# Fitting a helical minibinder to a BLUF protein

The target is a protein from Salipiger that contains a BLUF domain, a fold known for sensing blue light with a flavin. The site of interest spans strand residues and their neighboring loops, with a helix along one side.

Target sequence: MRAAFAYHDARQNHIAGQCSFAHGALPVGMILQLLYTSLSRYERGHESDLLILQSAMQSNRELGITGYLLRDTHSFCQVIEGLPEVVEPLFASIARDHRHFGVVLRHRALQPTRNFLGWSMGYASLSPEDSAYLSTAFADQPRGMVMAFRKISRLVAKH

The 64-residue starting minibinder: MLTYKQQIRRIAAAQPKTLAEAKRQNAEILAFMDKNGDEHDNEDGKVYVAAKDSIGRKVKRLSQ

Predicted structure:
């Protein structure tokens, strides 16, 4: 039996954010990308990290979700991307998961392509330097999000 | 007997004038999580994250 960030509890919800995404008509197959941070209830390396990753990889493949999970001493930084009608209820379920708290949505974008194609859910442990860089970038909105995604893309490209 | 939120706000209330002061404030907010990381509800966590973000901005401004 596996314990994951509430992926199995996700429910289908209709997309409520039409006004910002209705400009210029929404093409079929647009990808909703969410980046969020949260605080882990457990120390890094706790068995729950592995269970979260294993369950996410399985569920994401079935749901057409791609993403990446970054972990530092106290927190998660996660990107998920996929069809809006799948991603929205998945994020709502993730936000209710008791294994983390202090969930903050840092970025929401509707875009034509994926950044993490080929990753049902990737994983990287953040060095203290990389963790500090991302934390500073998240604090410096909106310019910081461009910097954050560039850093994450580099971490992903290494594996 | 300060609540979780009150303790966080007390740490965040300092107004550092130097980078060294801002870094000490940042170390203090991080150490708070080391001692208290597993006993918070989601709203308490949001207060912590907001304080940490605010302190990070102070560090960045003073490092420029």
């Amino acid at each position: 039996m596996r314990a994951a960030f509430a992926y199995h509890d996700a429910r289908q919800n209709h997309i409520a954010g039409q006004c910002s995404f209705a400009h210029g008509a929404l093409p079929v197959g647009m990808i909703l990308q969410l980046l969020y941070t949260s605080l882990s209830r457990y120390e890094r390396g706790h068995e729950s990290d592995l269970l979260i990753l294993q369950s996410a990889m399985q569920s994401n493949r079935e749901l057409g979700i791609t993403g990446y999970l970054l972990r530092d001493t106290h927190s998660f930084c996660q990107v998920i991307e996929g069809l809006p009608e799948v991603v929205e209820p998945l994020f709502a379920s993730i936000a209710r998961d008791h294994r983390h708290f202090g969930v903050v949505l840092r970025h929401r974008a509707l875009q034509p392509t994926r950044n993490f194609l080929g990753w049902s859910m990737g994983y990287a442990s953040l060095s203290p330097e990389d963790s500090a860089y991302l934390s500073t970038a998240f604090a410096d909105q909106p310019r910081g999000m461009v910097m954050a995604f560039r850093k994450i893309s580099r971490l992903v490209a290494k594996h | 007997m300060l609540t979780y939120k009150q303790q966080i706000r007390r740490i965040a209330a300092a107004q550092p004038k130097t980078l060294a002061e801002a870094k000490r404030q940042n170390a203090e907010i991080l150490a708070f999580m080391d001692k208290n990381g597993d006993e918070h509800d989601n709203e308490d966590g949001k207060v912590y994250v907001a304080a940490k973000d605010s302190i990070g901005r102070k560090v960045k401004r003073l490092s420029q």

Every structure and outcome here is computed, with designs ranked by a score for the predicted interface and never by an experiment. Each round mutates the best design so far, and its mutations carry forward only if the variant ranks higher. Target residues are labeled as such, and all others belong to the binder.

## Binder helices 2 and 3

Round 1 makes R57A in helix 3, and the variant ranks lower than the start. Alanine removes a long, positively charged side chain, but neither design can be placed reliably on the target, so contacts cannot explain the difference.

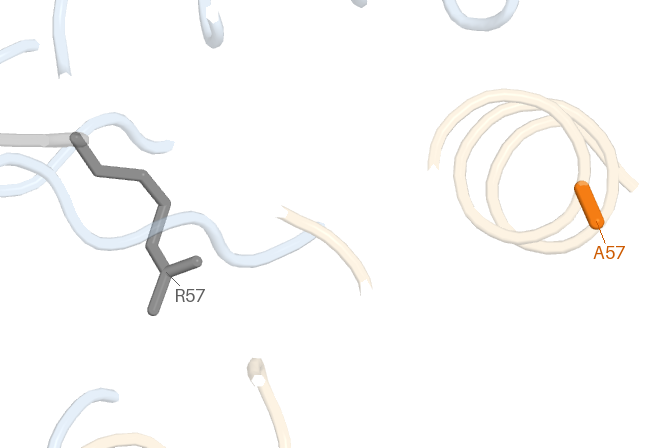
R57A, with the old binder laid onto the new pose; close-ups show the old side chain in gray, the new in orange and target residues in blue, though none is near enough here. Each close-up shows one of several predicted models, with close polar atoms joined by dashes; the description keeps to bonds found in a majority of the models.

Round 2 tries D38H in helix 2, which is expected to enhance affinity and is kept. The binder now has a well-defined pose. H38 rests against target S40 and R41 and hydrogen bonds to the serine's backbone, while its own backbone bonds to the arginine. A largely neutral ring may fit this loop better than a charged carboxylate.

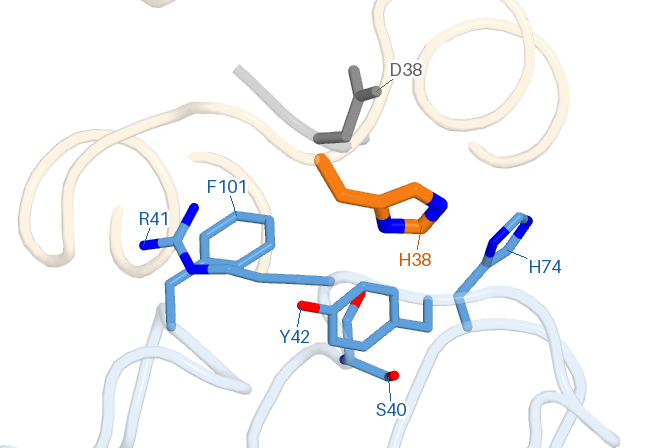
D38H beside target S40, R41, Y42, H74 and F101.

Round 3 combines V49Y, R57H and K60H in helix 3, and the result is predicted to bind far more weakly. Beforehand, V49 sits against target L39 and V104, R57 touches target A139, and K60 lies on target T136 and forms a salt bridge with target D140. Afterward, no dependable pose remains. Added bulk and lost positive charge are both plausible causes.

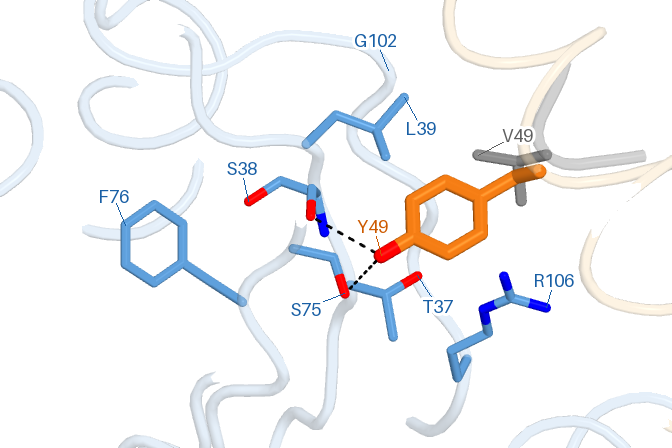
V49Y among target T37, S38, L39, G102 and R106.

In round 4, R57A is made with H38 present, and it is far inferior by the score. The arginine's contact with target A139 goes, and the whole placement becomes uncertain. Alanine is probably too short to support this end of the interface.

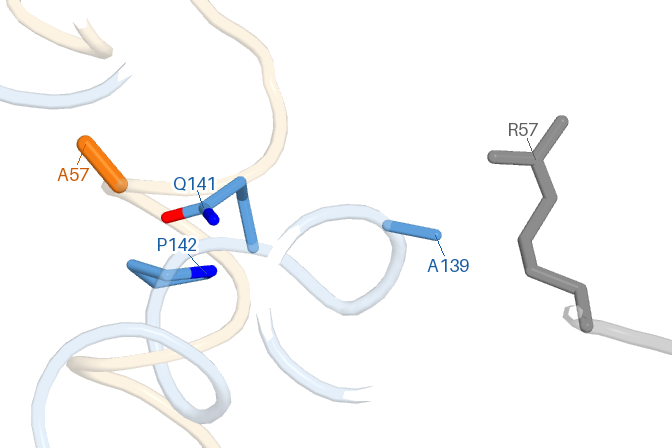
R57A near target A139, Q141 and P142, with the variant laid onto the earlier design's pose.

Round 5 reverses a charge in helix 2 with D34K, which is expected to reduce affinity sharply. D34 leans on target H74 and hydrogen bonds to it, whereas the lysine variant has no convincing pose. This design may depend on that bond.

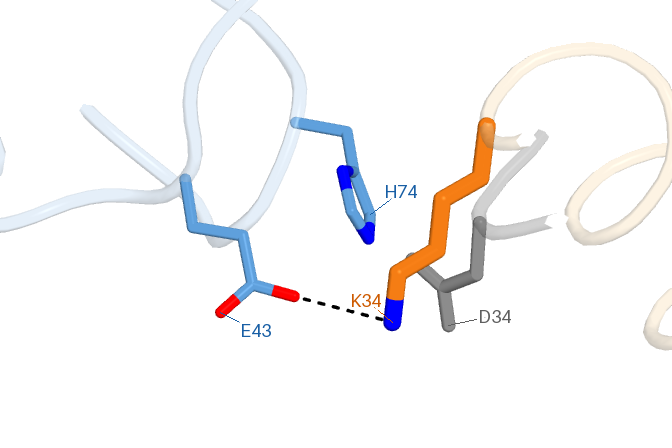
D34K next to target E43 and H74.

Round 6 brings together H38M and E39S in helix 2 and G56S in helix 3, and it ranks far lower. The model can no longer settle on a placement. E39 and G56 only graze target R41 and T136, respectively, so losing the histidine's hydrogen bond is a natural suspect, though the three effects cannot be separated.

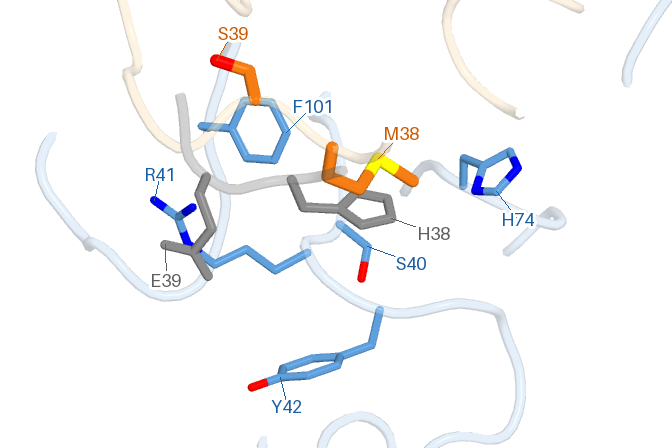
H38M and E39S by target S40, R41, H74 and F101.

## The target's strands and the loops beside them

Round 7 applies D34K, V49Q and G56A, giving what is expected to be a much stronger binder. All three join H38 in the best design so far.

Like valine, Q49 packs against target L39, but its amide also hydrogen bonds to target T37 and the backbone of target G102. Where glycine hardly meets the target's helix, A56 rests on target S135 and makes a backbone hydrogen bond to target T136. K34 only brushes target H74. Elsewhere, K46 gains contact with target V104, and D53 both touches and bonds to target S135. In exchange, N42 loses a bond to the backbone of target V103, and K60 loses its salt bridge.

No single mutation can take the credit. D34K alone ranks far lower in round 5, so its partners seem to offset its cost or change its setting.

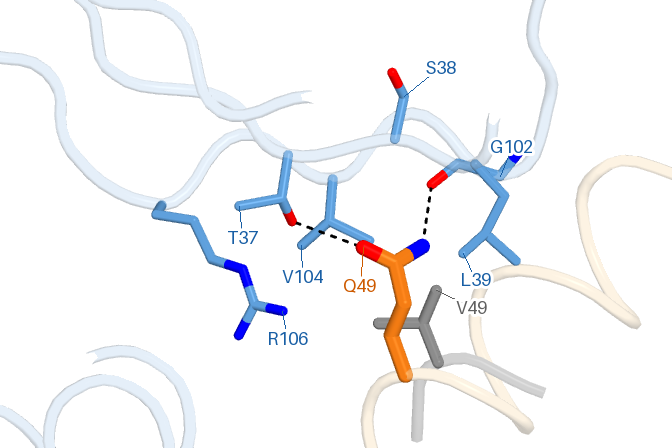
V49Q facing target T37, L39, G102 and V104.

Round 8 introduces H38Y in helix 2 with G45W and K46H in helix 3, and predicted binding is much weaker. In the best design so far, H38 bonds to target R41 and H74, G45 skims target L39, F101 and G102, and K46 lies across target G102 and V104. The variant docks differently: Y38 has no lasting contact, W45 meets target H159, and H46 sits among target Y68, W119, G122 and Y123. Tryptophan may simply not fit where glycine does.

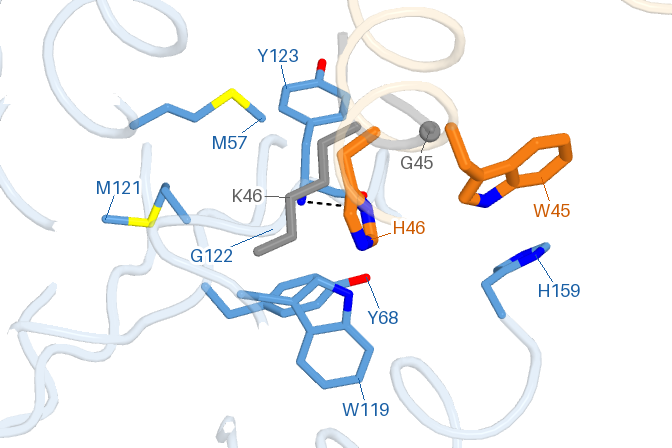
K46H and G45W near target Y68, W119, Y123 and H159, with the old binder laid onto the new pose.

Round 9 shortens one side chain by a carbon with Q49N, and the design ranks far lower. Its pose becomes unreliable. Asparagine has the same amide as glutamine, which suggests that reach matters for bridging target T37 and G102 while covering target L39.

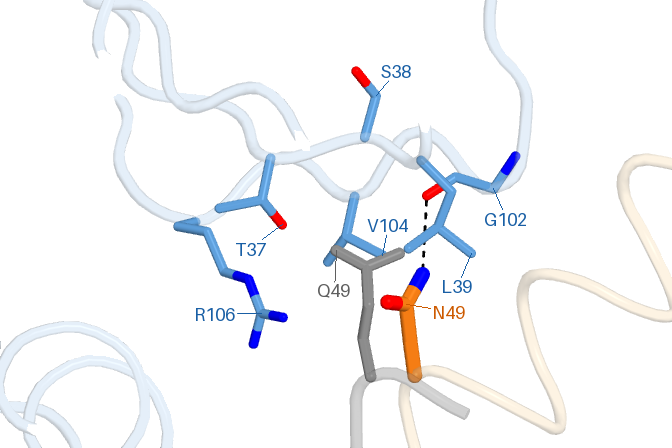
Q49N opposite target T37, L39 and G102.

With K46V, round 10 yields what is expected to be a far weaker binder. The design leaves its pose, and V46 ends up against target L53, M57, W119, G122 and Y123. Lysine has a long hydrocarbon stem that can lie over target G102 and V104. Short, branched valine probably cannot do the same, and it is also less suited to a helix.

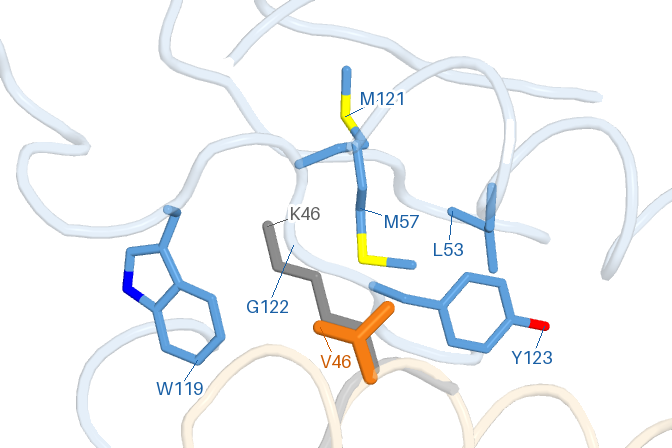
K46V near target L53, M57, W119 and Y123, with the old binder laid onto the new pose.

Round 11 places H40M in the loop between helices 2 and 3, and the variant is predicted to bind more tightly. The backbone bond to target R41 persists, and methionine adds packing against target F101. Its flexible, nonpolar chain is a good match for an aromatic ring, which likely explains the gain. Nearby, G37 picks up a backbone bond to target R41, while H38 stops packing against that residue. M40 carries forward.

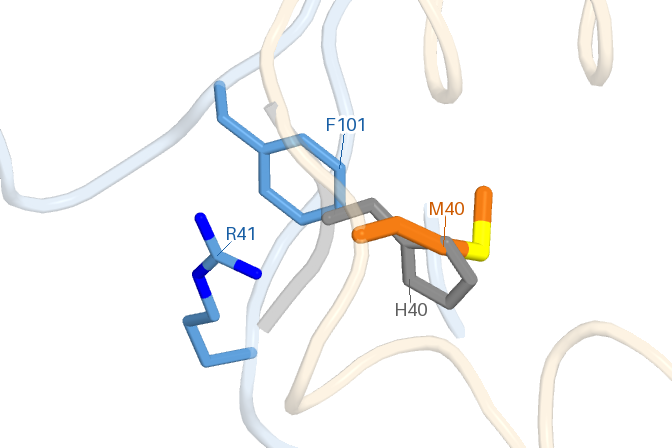
H40M alongside target R41 and F101.

## The middle of helix 3

Round 12 makes G45S, K46R and D53E, a set that is far inferior by the score. No trustworthy pose survives. Before the change, D53 forms a salt bridge with target R106, hydrogen bonds to target S135 and nestles against target S135 and A139, while G45 and K46 lie by target G102. Each mutation preserves charge but adds size, so crowding is a possible cause.

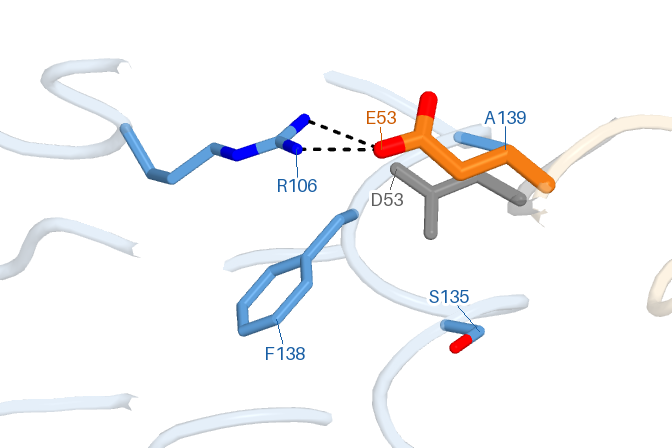
D53E with target R106, S135, F138 and A139.

Round 13 tests Q49Y, which is expected to reduce affinity greatly. Tyrosine still hydrogen bonds to target T37 and spreads over target T37, S38, L39 and V104. However, the bond to the backbone of target G102 disappears, K46 comes away from target G102 and V104, and D53 leaves target A139. The ring seems to gain its contacts at its neighbors' expense.

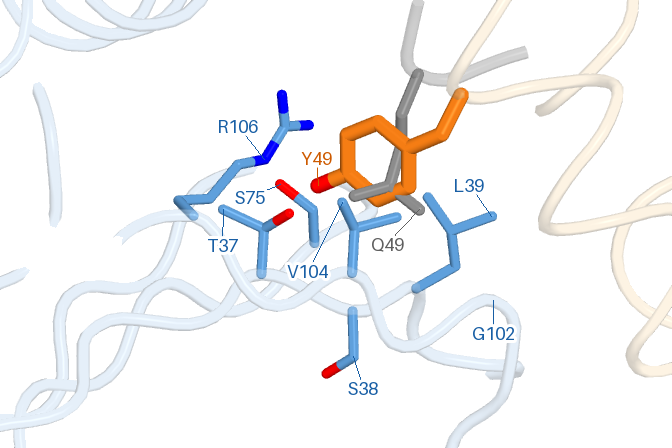
Q49Y against target T37, S38, L39, G102 and V104.

In round 14, Q49W ranks lower than the best design so far. Tryptophan covers the same patch plus target S75 and keeps the bond to target G102, and K34 now rests on target H74. But the bond to target T37 is lost, along with K46's packing and D53's bond to target S135. Again, a large ring appears to disturb the contacts around it.

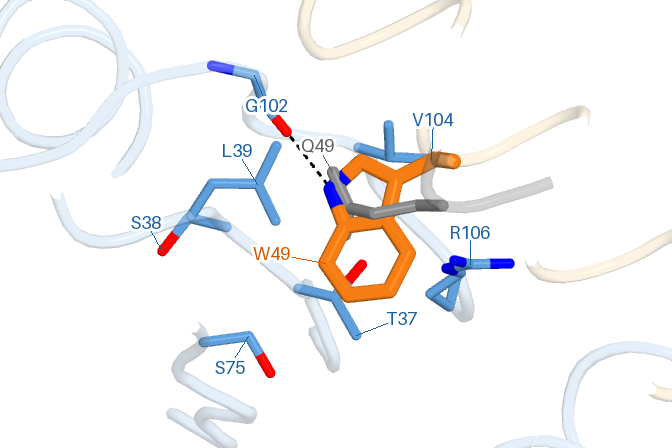
Q49W amid target T37, L39, S75, G102 and V104.

Round 15 substitutes Q49L, and the design is predicted to bind more weakly. Leucine retains the contact with target L39 but can make neither of glutamine's hydrogen bonds. With the other contacts unchanged, this is the clearest sign that those bonds contribute.

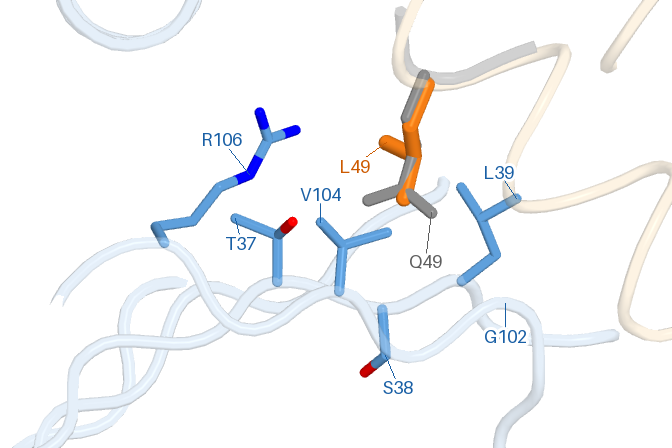
Q49L near target T37, L39 and G102.

Round 16 moves one position along to Y48E, which ranks far lower. Y48 lies against target L39, whereas E48 is found by target W119, V156 and K158 in a different pose. A carboxylate is a poor partner for leucine, so the mutation probably removes nonpolar cover that favors the original placement.

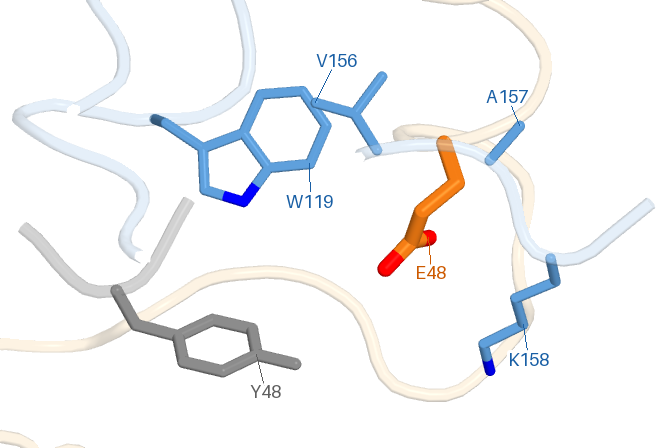
Y48E by target W119, V156, A157 and K158, with the old binder laid onto the new pose.

## The loop at target F101 and G102

Round 17 makes N42D near the start of helix 3, and expected affinity is essentially unchanged. Both residues hydrogen bond to the backbone of target G102, so the added charge seems to be tolerated. N42 stays.

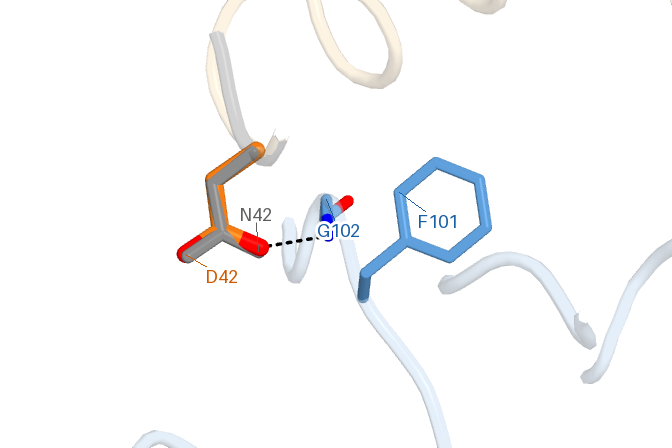
N42D beside target F101 and G102.

Round 18 tries M40Q in the binder's loop, and it is inferior by the score. Glutamine keeps both the backbone bond to target R41 and the packing with target F101, so the contacts alone do not explain the drop. A polar amide may be less comfortable than methionine against the ring.

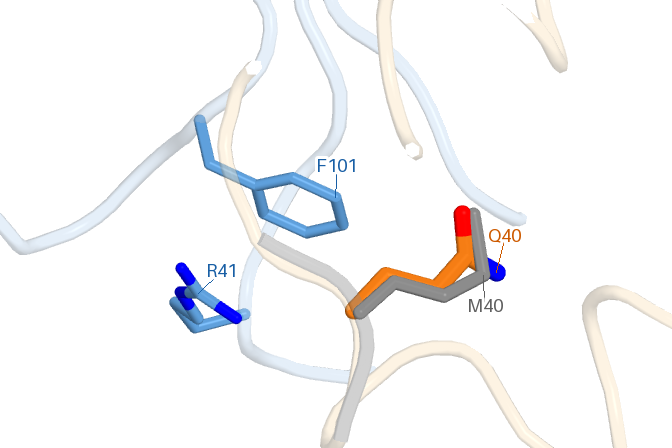
M40Q next to target R41 and F101.

## The whole interface

The best design overall comes from round 11. It carries D34K, D38H, H40M, V49Q and G56A, ranks far higher than the start, and has a confidently predicted interface.

Final sequence: MLTYKQQIRRIAAAQPKTLAEAKRQNAEILAFMKKNGHEMDNEDGKVYQAAKDSIARKVKRLSQ

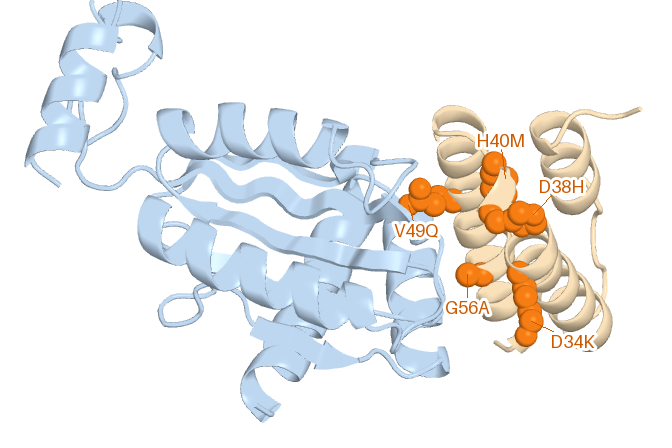
The final complex, with the target in pale blue, the binder in pale orange and side chains that differ from the start as orange spheres.

At the center, the predictions favor glutamine at binder position 49, long enough to cover target L39 and able to bond with both target T37 and G102. Around it they favor nonpolar packing: M33 and Y48 on target L39, M33 and M40 on target F101, and the long K46 side chain over target G102 and V104.

At the edges, the modeled interface is more polar. The backbone of G37, H38 and M40 holds target R41, with histidine preferred to aspartate at 38, while position 42 accepts asparagine or aspartate. Salt bridges link K34 to target E43, K52 to target D72, D53 to target R106 and R57 to target D140. A small A56 fits against the target's helix, although it and K34 are favored only as part of a set with Q49.

The predictions argue against shortening K46 or R57, putting an acid at 48, or replacing methionine with glutamine at 40. Both variants that enlarge G45 rank far lower, though each carries other mutations. At 49, they disfavor a shorter amide, a purely nonpolar side chain and large aromatic rings, even when those rings touch more of the target.